The target is the biotin carboxyl carrier protein of acetyl-CoA carboxylase from Eubacterium.

Target sequence: MNINELEKIVQIFDSSALSKMELQSGDVTIKLEKGTECAAASAALAVKEPVAAAAVPEASVDEAGEEAKGHWVKSPLVGTFYRSNIKDGEPLVKVGDTVRKGDLLCIIEAMKMMNEIRSDRDGVITAINVENETMVEYDEKIICIGEAQ

Starting binder: GYYYRKRIRLYAKDNSPVLIRDGDNIEAYSKRGYYIKLEYDYKKEILTNYIYKKKGNLVQVQSVNLSEFEDDEEVPIVGIKVPIFILKLLVQ

Co-folded model of the target and the binder:
């Protein structure tokens, strides 16, 4: 490990979404950690207590998507969730929308490839469990489709 | 017996580990209980994620060609995006 490589590691780590990394290779050990001791970190430790004072940390739901009744459309891959197929475009669907089998619901971008997620049934969108531009894991519940009226 | 075993740990914002290399074994941790094993093809420069259910059944395979990205670009591995340069360190 030379100093130029170390500088690049630190620079890229600093701009990443990672909070800490540990690297042990040969007789070299590197531990990098972003700023700690923010109020959020301390509050996160305390949040396991009752949340009566938080007002609305989560819009009135506990694991909100898991409470919705209906058929859950799940992500078939790890990627980034988008509500639109056009950058800064209107959402493809909203809660309350009627959809038919084959309708485009959202996009999961993975590895610079767009994956279209389409409804496998007719129905009404009862919940969207993921915010635009956020990560989803394999098999994560994203959109709930209830019975059509 | 301790001849330079390579160990790398990457952590998410909540300090949970997301990617761990210990020797030749590279694993990722899912919040949904999936087990993810990573393998790297040095000739093709392809990193492959094998996603298993907790019973050990393989349910998904995702691959990324590391040579198609710049070092500061990020790819999703499990609940977090990881820079390509860091992935290259992980697989060395």
């Amino acid at each position: 490990m030379n100093i130029n490589e170390l500088e690049k590691i630190v620079q890229i780590f600093d701009s990443s979404a990672l909070s800490k990394m540990e690297l042990q290779s040969g007789d070299v050990t590197i531990k990098l950690e972003k700023g700690t001791e923010c109020a959020a970190a301390s509050a996160a430790l305390a949040v396991k207590e009752p949340v009566a004072a938080a007002a609305v940390p989560e819009a009135s739901v506990d694991e909100a998507g898991e409470e919705a009744k209906g058929h859950w459309v799940k992500s078939p891959l790890v990627g980034t969730f988008y509500r639109s197929n056009i950058k800064d475009g209107e959402p493809l669907v909203k809660v309350g929308d009627t959809v038919r089998k084959g309708d485009l619901l959202c996009i999961i971008e993975a590895m610079k490839m767009m994956n279209e997620i389409r409804s496998d049934r007719d129905g009404v969108i009862t919940a969207i469990n993921v915010e635009n531009e956020t990560m989803v894991e394999y098999d994560e519940k994203i959109i709930c489709i209830g019975e059509a009226q | 017996g301790y001849y330079y075993r390579k160990r790398i740990r990457l952590y998410a914002k909540d300090n949970s580990p997301v990617l761990i290399r210990d020797g030749d074994n590279i694993e990722a941790y899912s919040k949904r209980g999936y087990y993810i094993k990573l393998e790297y093809d040095y000739k093709k420069e392809i990193l492959t994620n094998y996603i298993y259910k907790k019973k050990g059944n393989l349910v998904q395979v995702q691959s990324v060609n590391l040579s198609e990205f710049e070092d500061d670009e990020e790819v999703p591995i499990v609940g977090i995006k990881v820079p390509i340069f860091i992935l290259k360190l992980l697989v060395q």

All structures and binding outcomes here were computed, and none was measured experimentally.

## Candidate 1

Gln62Leu and Pro76Val altered two binder strands. Gln62 had touched target Leu77 and hydrogen-bonded to target Val78's backbone, while Pro76 lay against target Gly79 and Met135. Binding-wise, the variant was predicted to be essentially unchanged, so the starting design remained the running best. Leu62 met target Ala110, Met111 and Met113. Val76, with the amide hydrogen that proline lacks, formed a backbone hydrogen bond with Met111. Losing the glutamine's bond may have offset this.

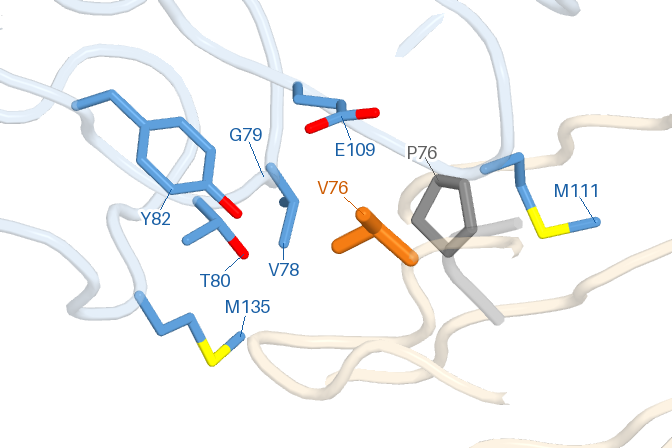
Pro76Val near target Gly79, Glu109, Met111 and Met135, with the old side chain gray, the new one orange and target residues blue. Here and below, any dashes link polar atoms that lie close in one sampled model; only those that persist from model to model count as bonds in the text.

## Candidate 2

Tyr4Met replaced a loop residue resting on target Gly26, and Ser63Gln a strand residue grazing target Met111. Against the target, this form was predicted to perform worse than the running best. Met4 found no lasting partner, and Gln63 remained peripheral. The lost aromatic contact may have contributed.

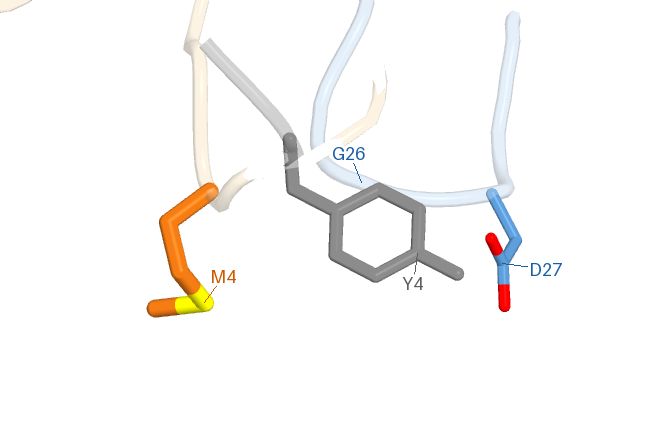
Tyr4Met beside target Gly26 and Asp27.

## Candidate 3

Arg9Asn changed a strand residue paired with target Glu22, and Phe69Tyr a loop residue against target Met111 and Lys112. Following these mutations, predicted binding was reduced. Asn9 kept the backbone pairing and added a hydrogen bond to Glu22, but Tyr69 retained only Lys112. Losing that methionine contact, or the positive charge beside Glu22, could have been responsible.

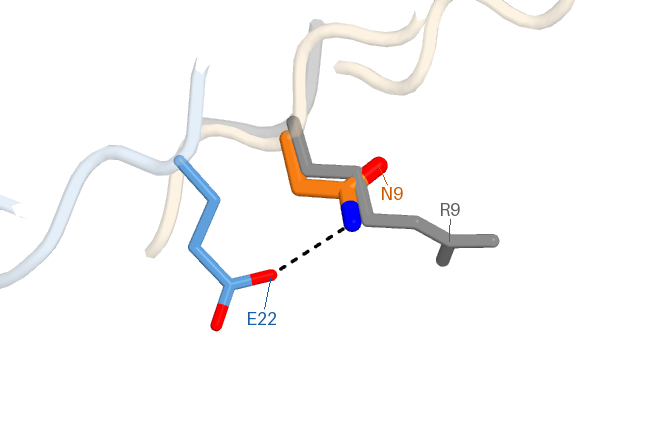
Arg9Asn beside target Glu22.

## Candidate 4

Arg7Ala and Glu74Asp shortened two strand residues. Arg7 had paired with target Gln24's backbone, and Glu74 had brushed target Ser16 and Ala17. In the predictions, the pair was a setback. Ala7 preserved the pairing, while Asp74 lost touch with the target. These small differences did not clearly explain the result.

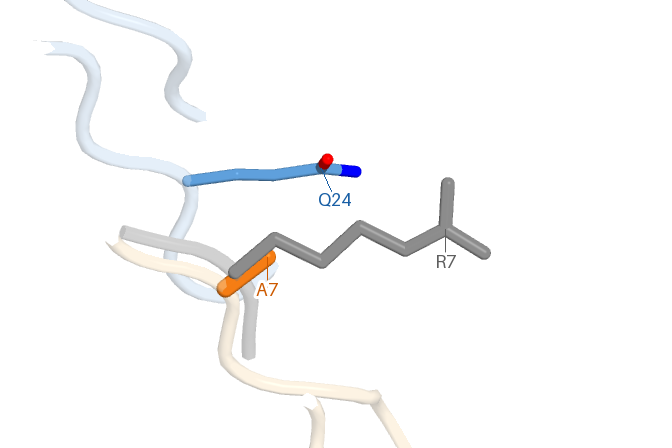
Arg7Ala beside target Gln24.

## Candidate 5

Tyr4Met, at the loop contact with target Gly26, returned with Val64Ile, whose strand valine had leaned on target Met111. Binding-wise, the variant was predicted to be about the same, and it was not kept. The binder repositioned: Met4 now reached Gly26, Ile64 only skimmed target Met113, and binder Gln60 and Gln62 lost hydrogen bonds. Methionine at position 4 therefore seemed tolerable in some settings.

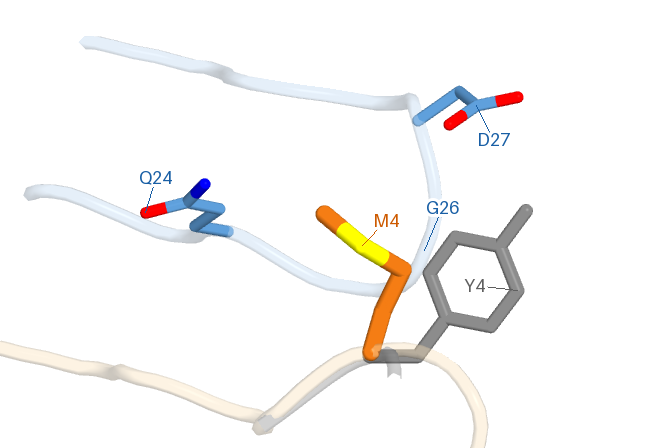
Tyr4Met near target Gln24, Gly26 and Asp27, with the old binder laid onto the new pose.

## Candidate 6

Arg5Lys, Val78Ala and Phe85Ile came together. The binder's loop residues had made only glancing contacts, Arg5 with target Gln24 and Val78 with target Val78, Met135 and Glu137. Helical Phe85 had covered target Lys8, Ile9 and Ile12. This form was predicted to perform on a par with the running best, which stood. The binder settled differently, with Lys5 still marginal and Ala78 disengaged. Ile85 kept the ring's partners, suggesting that this patch did not require an aromatic.

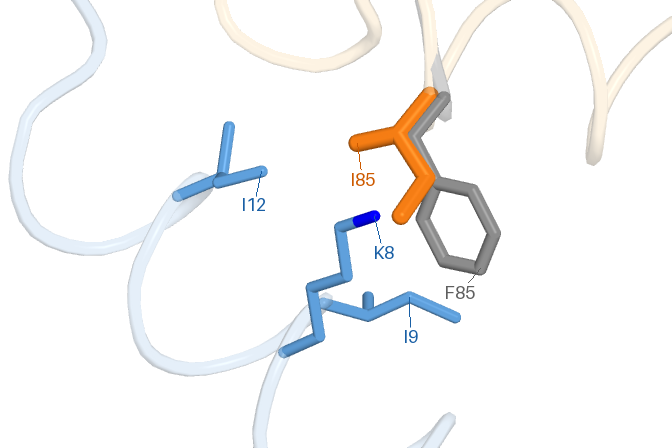
Phe85Ile against target Lys8, Ile9 and Ile12, with the old binder laid onto the new pose.

## Candidate 7

Asn49Asp, at a strand position with no regular partner, joined Pro76Val and Phe85Ile. Pro76 had touched target Gly79 and Met135, and Phe85 the target helix around Ile9. Following these mutations, predicted binding was enhanced, and all three entered the new running best.

Asp49 reached target Met111, and Ile85 held the helix. Val76 lay along target Glu109, Ala110 and Met111, again bonding to Met111's backbone, while binder Glu74 gained a backbone hydrogen bond to target Lys112. A firmer grip on this segment plausibly helped. However, Pro76Val and Phe85Ile had each appeared in neutral candidates, so no single mutation could take the credit.

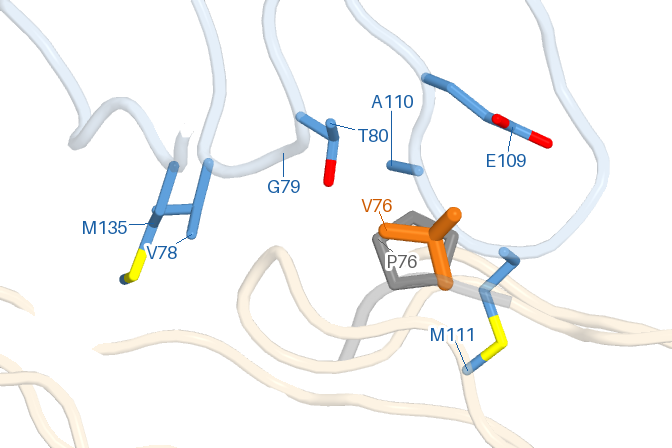
Pro76Val near target Gly79, Glu109, Ala110 and Met111.

## Candidate 8

Arg5Asn and Gly79Lys altered loops, and Tyr11Gly the first strand. Arg5 had grazed target Gln24, and Gly79's backbone had bonded to target Thr80. Tyr11 had paired with target Ser19 and Lys20 while lying against Lys20 and Glu22. Computationally, the trio was a major setback, and no reliable binding arrangement emerged. Glycine may have loosened the strand, or lysine crowded the Thr80 contact.

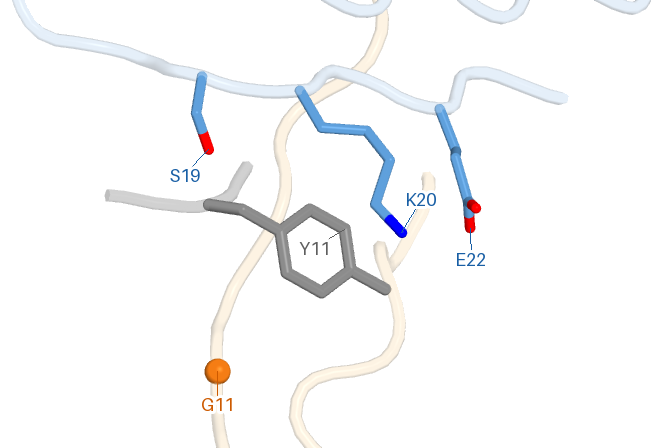
Tyr11Gly near target Ser19, Lys20 and Glu22, with the variant laid onto the earlier design's pose.

## Candidate 9

Leu10Glu and Tyr11Trp changed strand neighbors. Leu10 had nestled against target Leu18 and Met21, and Tyr11 had paired with target Ser19 and Lys20. Binding-wise, the variant was predicted to be severely impaired. Its placement was too uncertain to assign contacts. Putting a charge against hydrophobic side chains was a likely cost, though the larger ring could also have interfered.

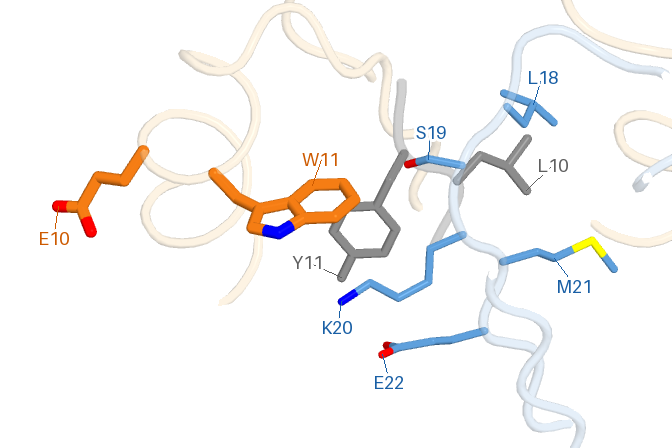
Leu10Glu and Tyr11Trp along target Leu18 through Glu22, with the variant laid onto the earlier design's pose.

## Candidate 10

Arg9Ile, Asp72Glu and Pro83Ala were combined. Arg9 had paired with target Glu22, loop residue Asp72 had touched target Ile12, and Pro83, just before the binder's helix, had rested on target Ile12 and Ser16. This form was predicted to perform far worse than the running best, with no dependable docking. Losing proline's rigidity and fit was one possible cause among the three changes.

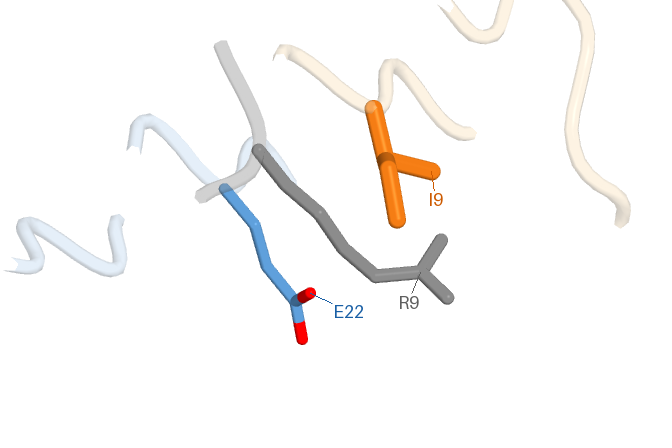
Arg9Ile beside target Glu22.

## Candidate 11

Lys6Asn changed a loop residue skimming target Gln24 and Ser25, and Pro83Asp the proline against target Ile12 and Ser16. Following these mutations, predicted binding was sharply reduced, and the complex could not be modelled with confidence. Both replacements of Pro83 had now accompanied large losses, suggesting that its nonpolar ring mattered, although neither was tested alone.

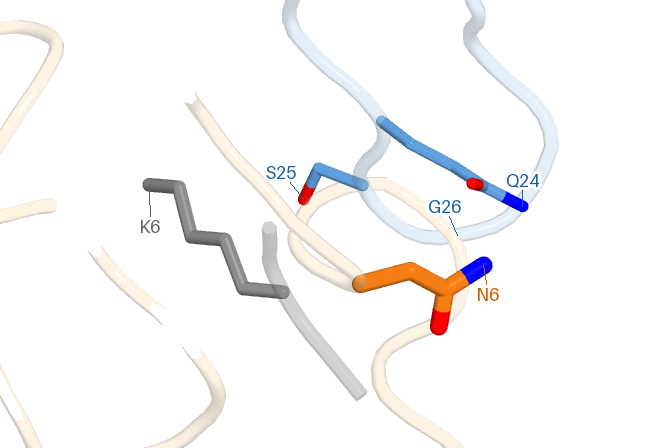
Lys6Asn near target Gln24, Ser25 and Gly26, with the variant laid onto the earlier design's pose.

## Candidate 12

Tyr2Ser, in a loop, and Pro17Leu, in a strand, replaced residues with no persistent target contact. The pair was a predicted improvement and became the running best. Neither new residue engaged the target, though binder Arg32 gained target Met135 and binder Val75 lost target Lys112. The contacts offered little explanation; removing a proline may have steadied the binder's sheet.

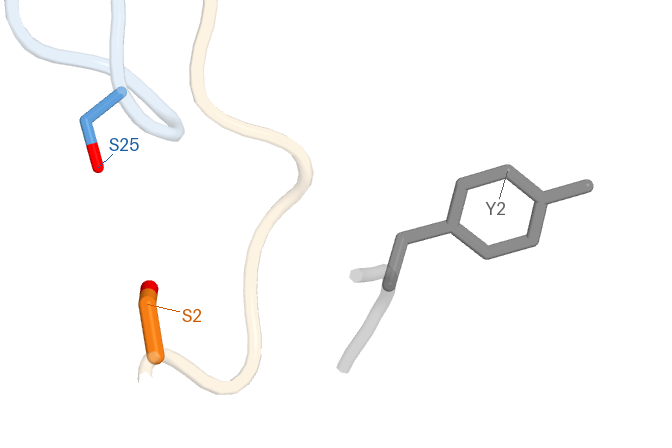
Tyr2Ser near target Ser25, with the old binder laid onto the new pose.

## Candidate 13

Tyr4Phe, Leu10Val and Ile86Met were tried together. Loop residue Tyr4 had touched target Gly26, strand residue Leu10 target Met21, and helical Ile86 target Phe13, Leu18 and Met21. Binding-wise, the variant was predicted to be impaired. Phe4 kept Gly26, Val10 traded Met21 for Leu18, and Met86 lost Leu18. Binder Tyr11 also lost a hydrogen bond to target Ser19. Flexible methionine may have filled this hydrophobic patch less well than isoleucine.

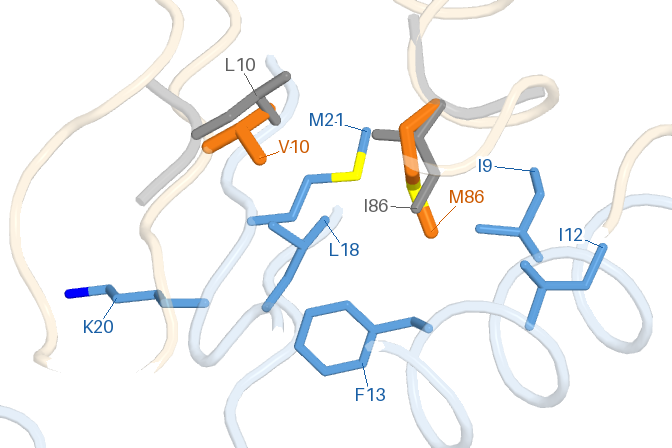
Ile86Met and Leu10Val near target Phe13, Leu18 and Met21.

## Candidate 14

Leu10Val, at the strand contact with target Met21, returned with Phe69Trp, whose loop phenylalanine had rested on target Lys112. This form was predicted to outperform the running best and replaced it. Val10 touched both target Leu18 and Met21, and Trp69 stayed on Lys112. Valine suits strands, and a broader ring can cover more of a lysine, so either could have helped. Val10's presence here suggested that it alone had not caused the previous loss.

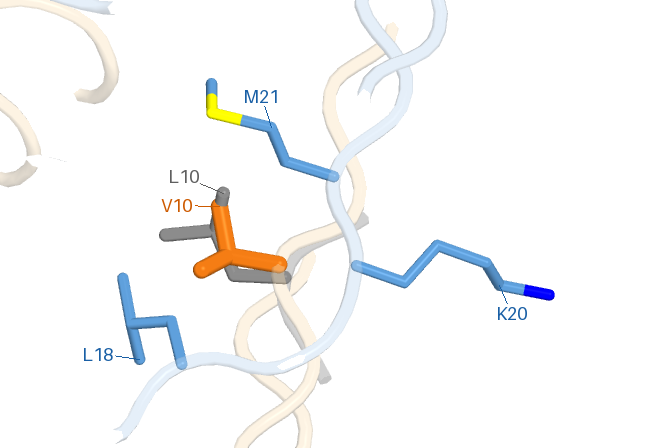
Leu10Val near target Leu18, Lys20 and Met21.

## Candidate 15

Thr48Lys and Asp49Glu lengthened adjacent strand residues. Thr48 had brushed target Met111, and Asp49 had lain against it. Following these mutations, predicted binding was enhanced, and both were kept. Lys48 remained marginal and Glu49 held the contact, while binder Leu47 joined it on Met111. Binder Val75 and Lys81 gained target Lys112 and Tyr82, respectively. Fuller enclosure of Met111 may have explained the gain.

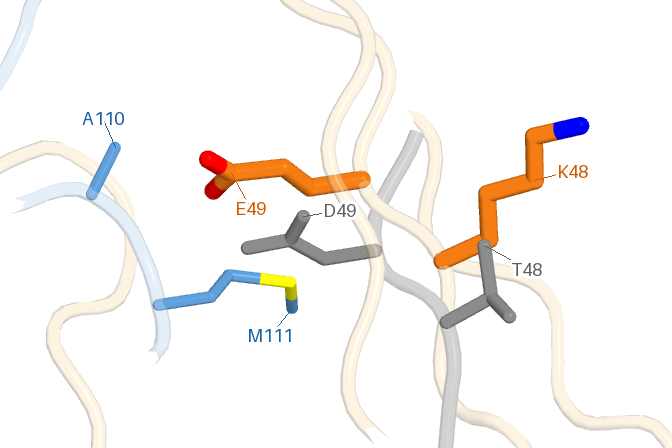
Asp49Glu and Thr48Lys near target Ala110 and Met111.

## The final design

Candidate 15 was the overall best, predicted to bind far better than the start. It carried Tyr2Ser, Leu10Val, Pro17Leu, Thr48Lys, Asn49Glu, Phe69Trp, Pro76Val and Phe85Ile.

Final binder: GSYYRKRIRVYAKDNSLVLIRDGDNIEAYSKRGYYIKLEYDYKKEILKEYIYKKKGNLVQVQSVNLSEWEDDEEVVIVGIKVPIIILKLLVQ

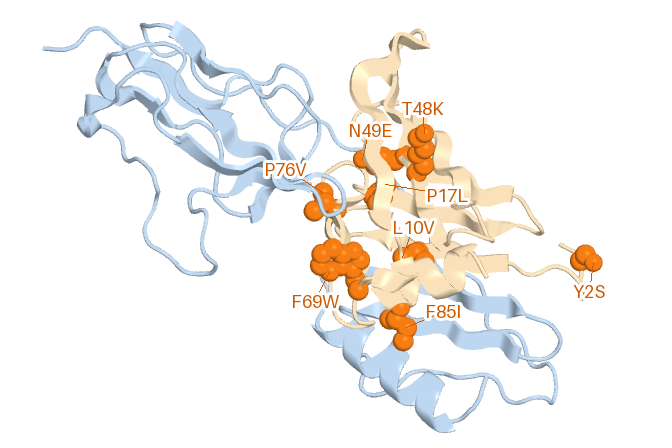
The final complex, with the target pale blue, the binder pale orange and side chains that differ from the start as orange spheres.

## What the target wanted

The predictions favored a strand spanning binder Arg7, Arg9 and Tyr11, paired with the target's backbone from Ser19 to Gln24. Beside it, nonpolar binder Val10, Pro83, Ile85, Ile86 and Leu89 covered target Ile9, Ile12, Leu18 and Met21.

They also favored surrounding target Met111 with binder Leu47, Glu49, Val64 and Val75, with a backbone hydrogen bond from Val76 and an aromatic at position 69 against target Lys112. Complementary charges completed the interface: binder Arg32, Asp71, Glu73 and Lys81 paired with target Glu137, Lys8, Lys112 and Glu133, respectively.

Though never tested singly, the changes to avoid appeared to be a charge at binder position 10, replacement of Arg7, Arg9, Tyr11 or Pro83, and a bulky residue at Gly79.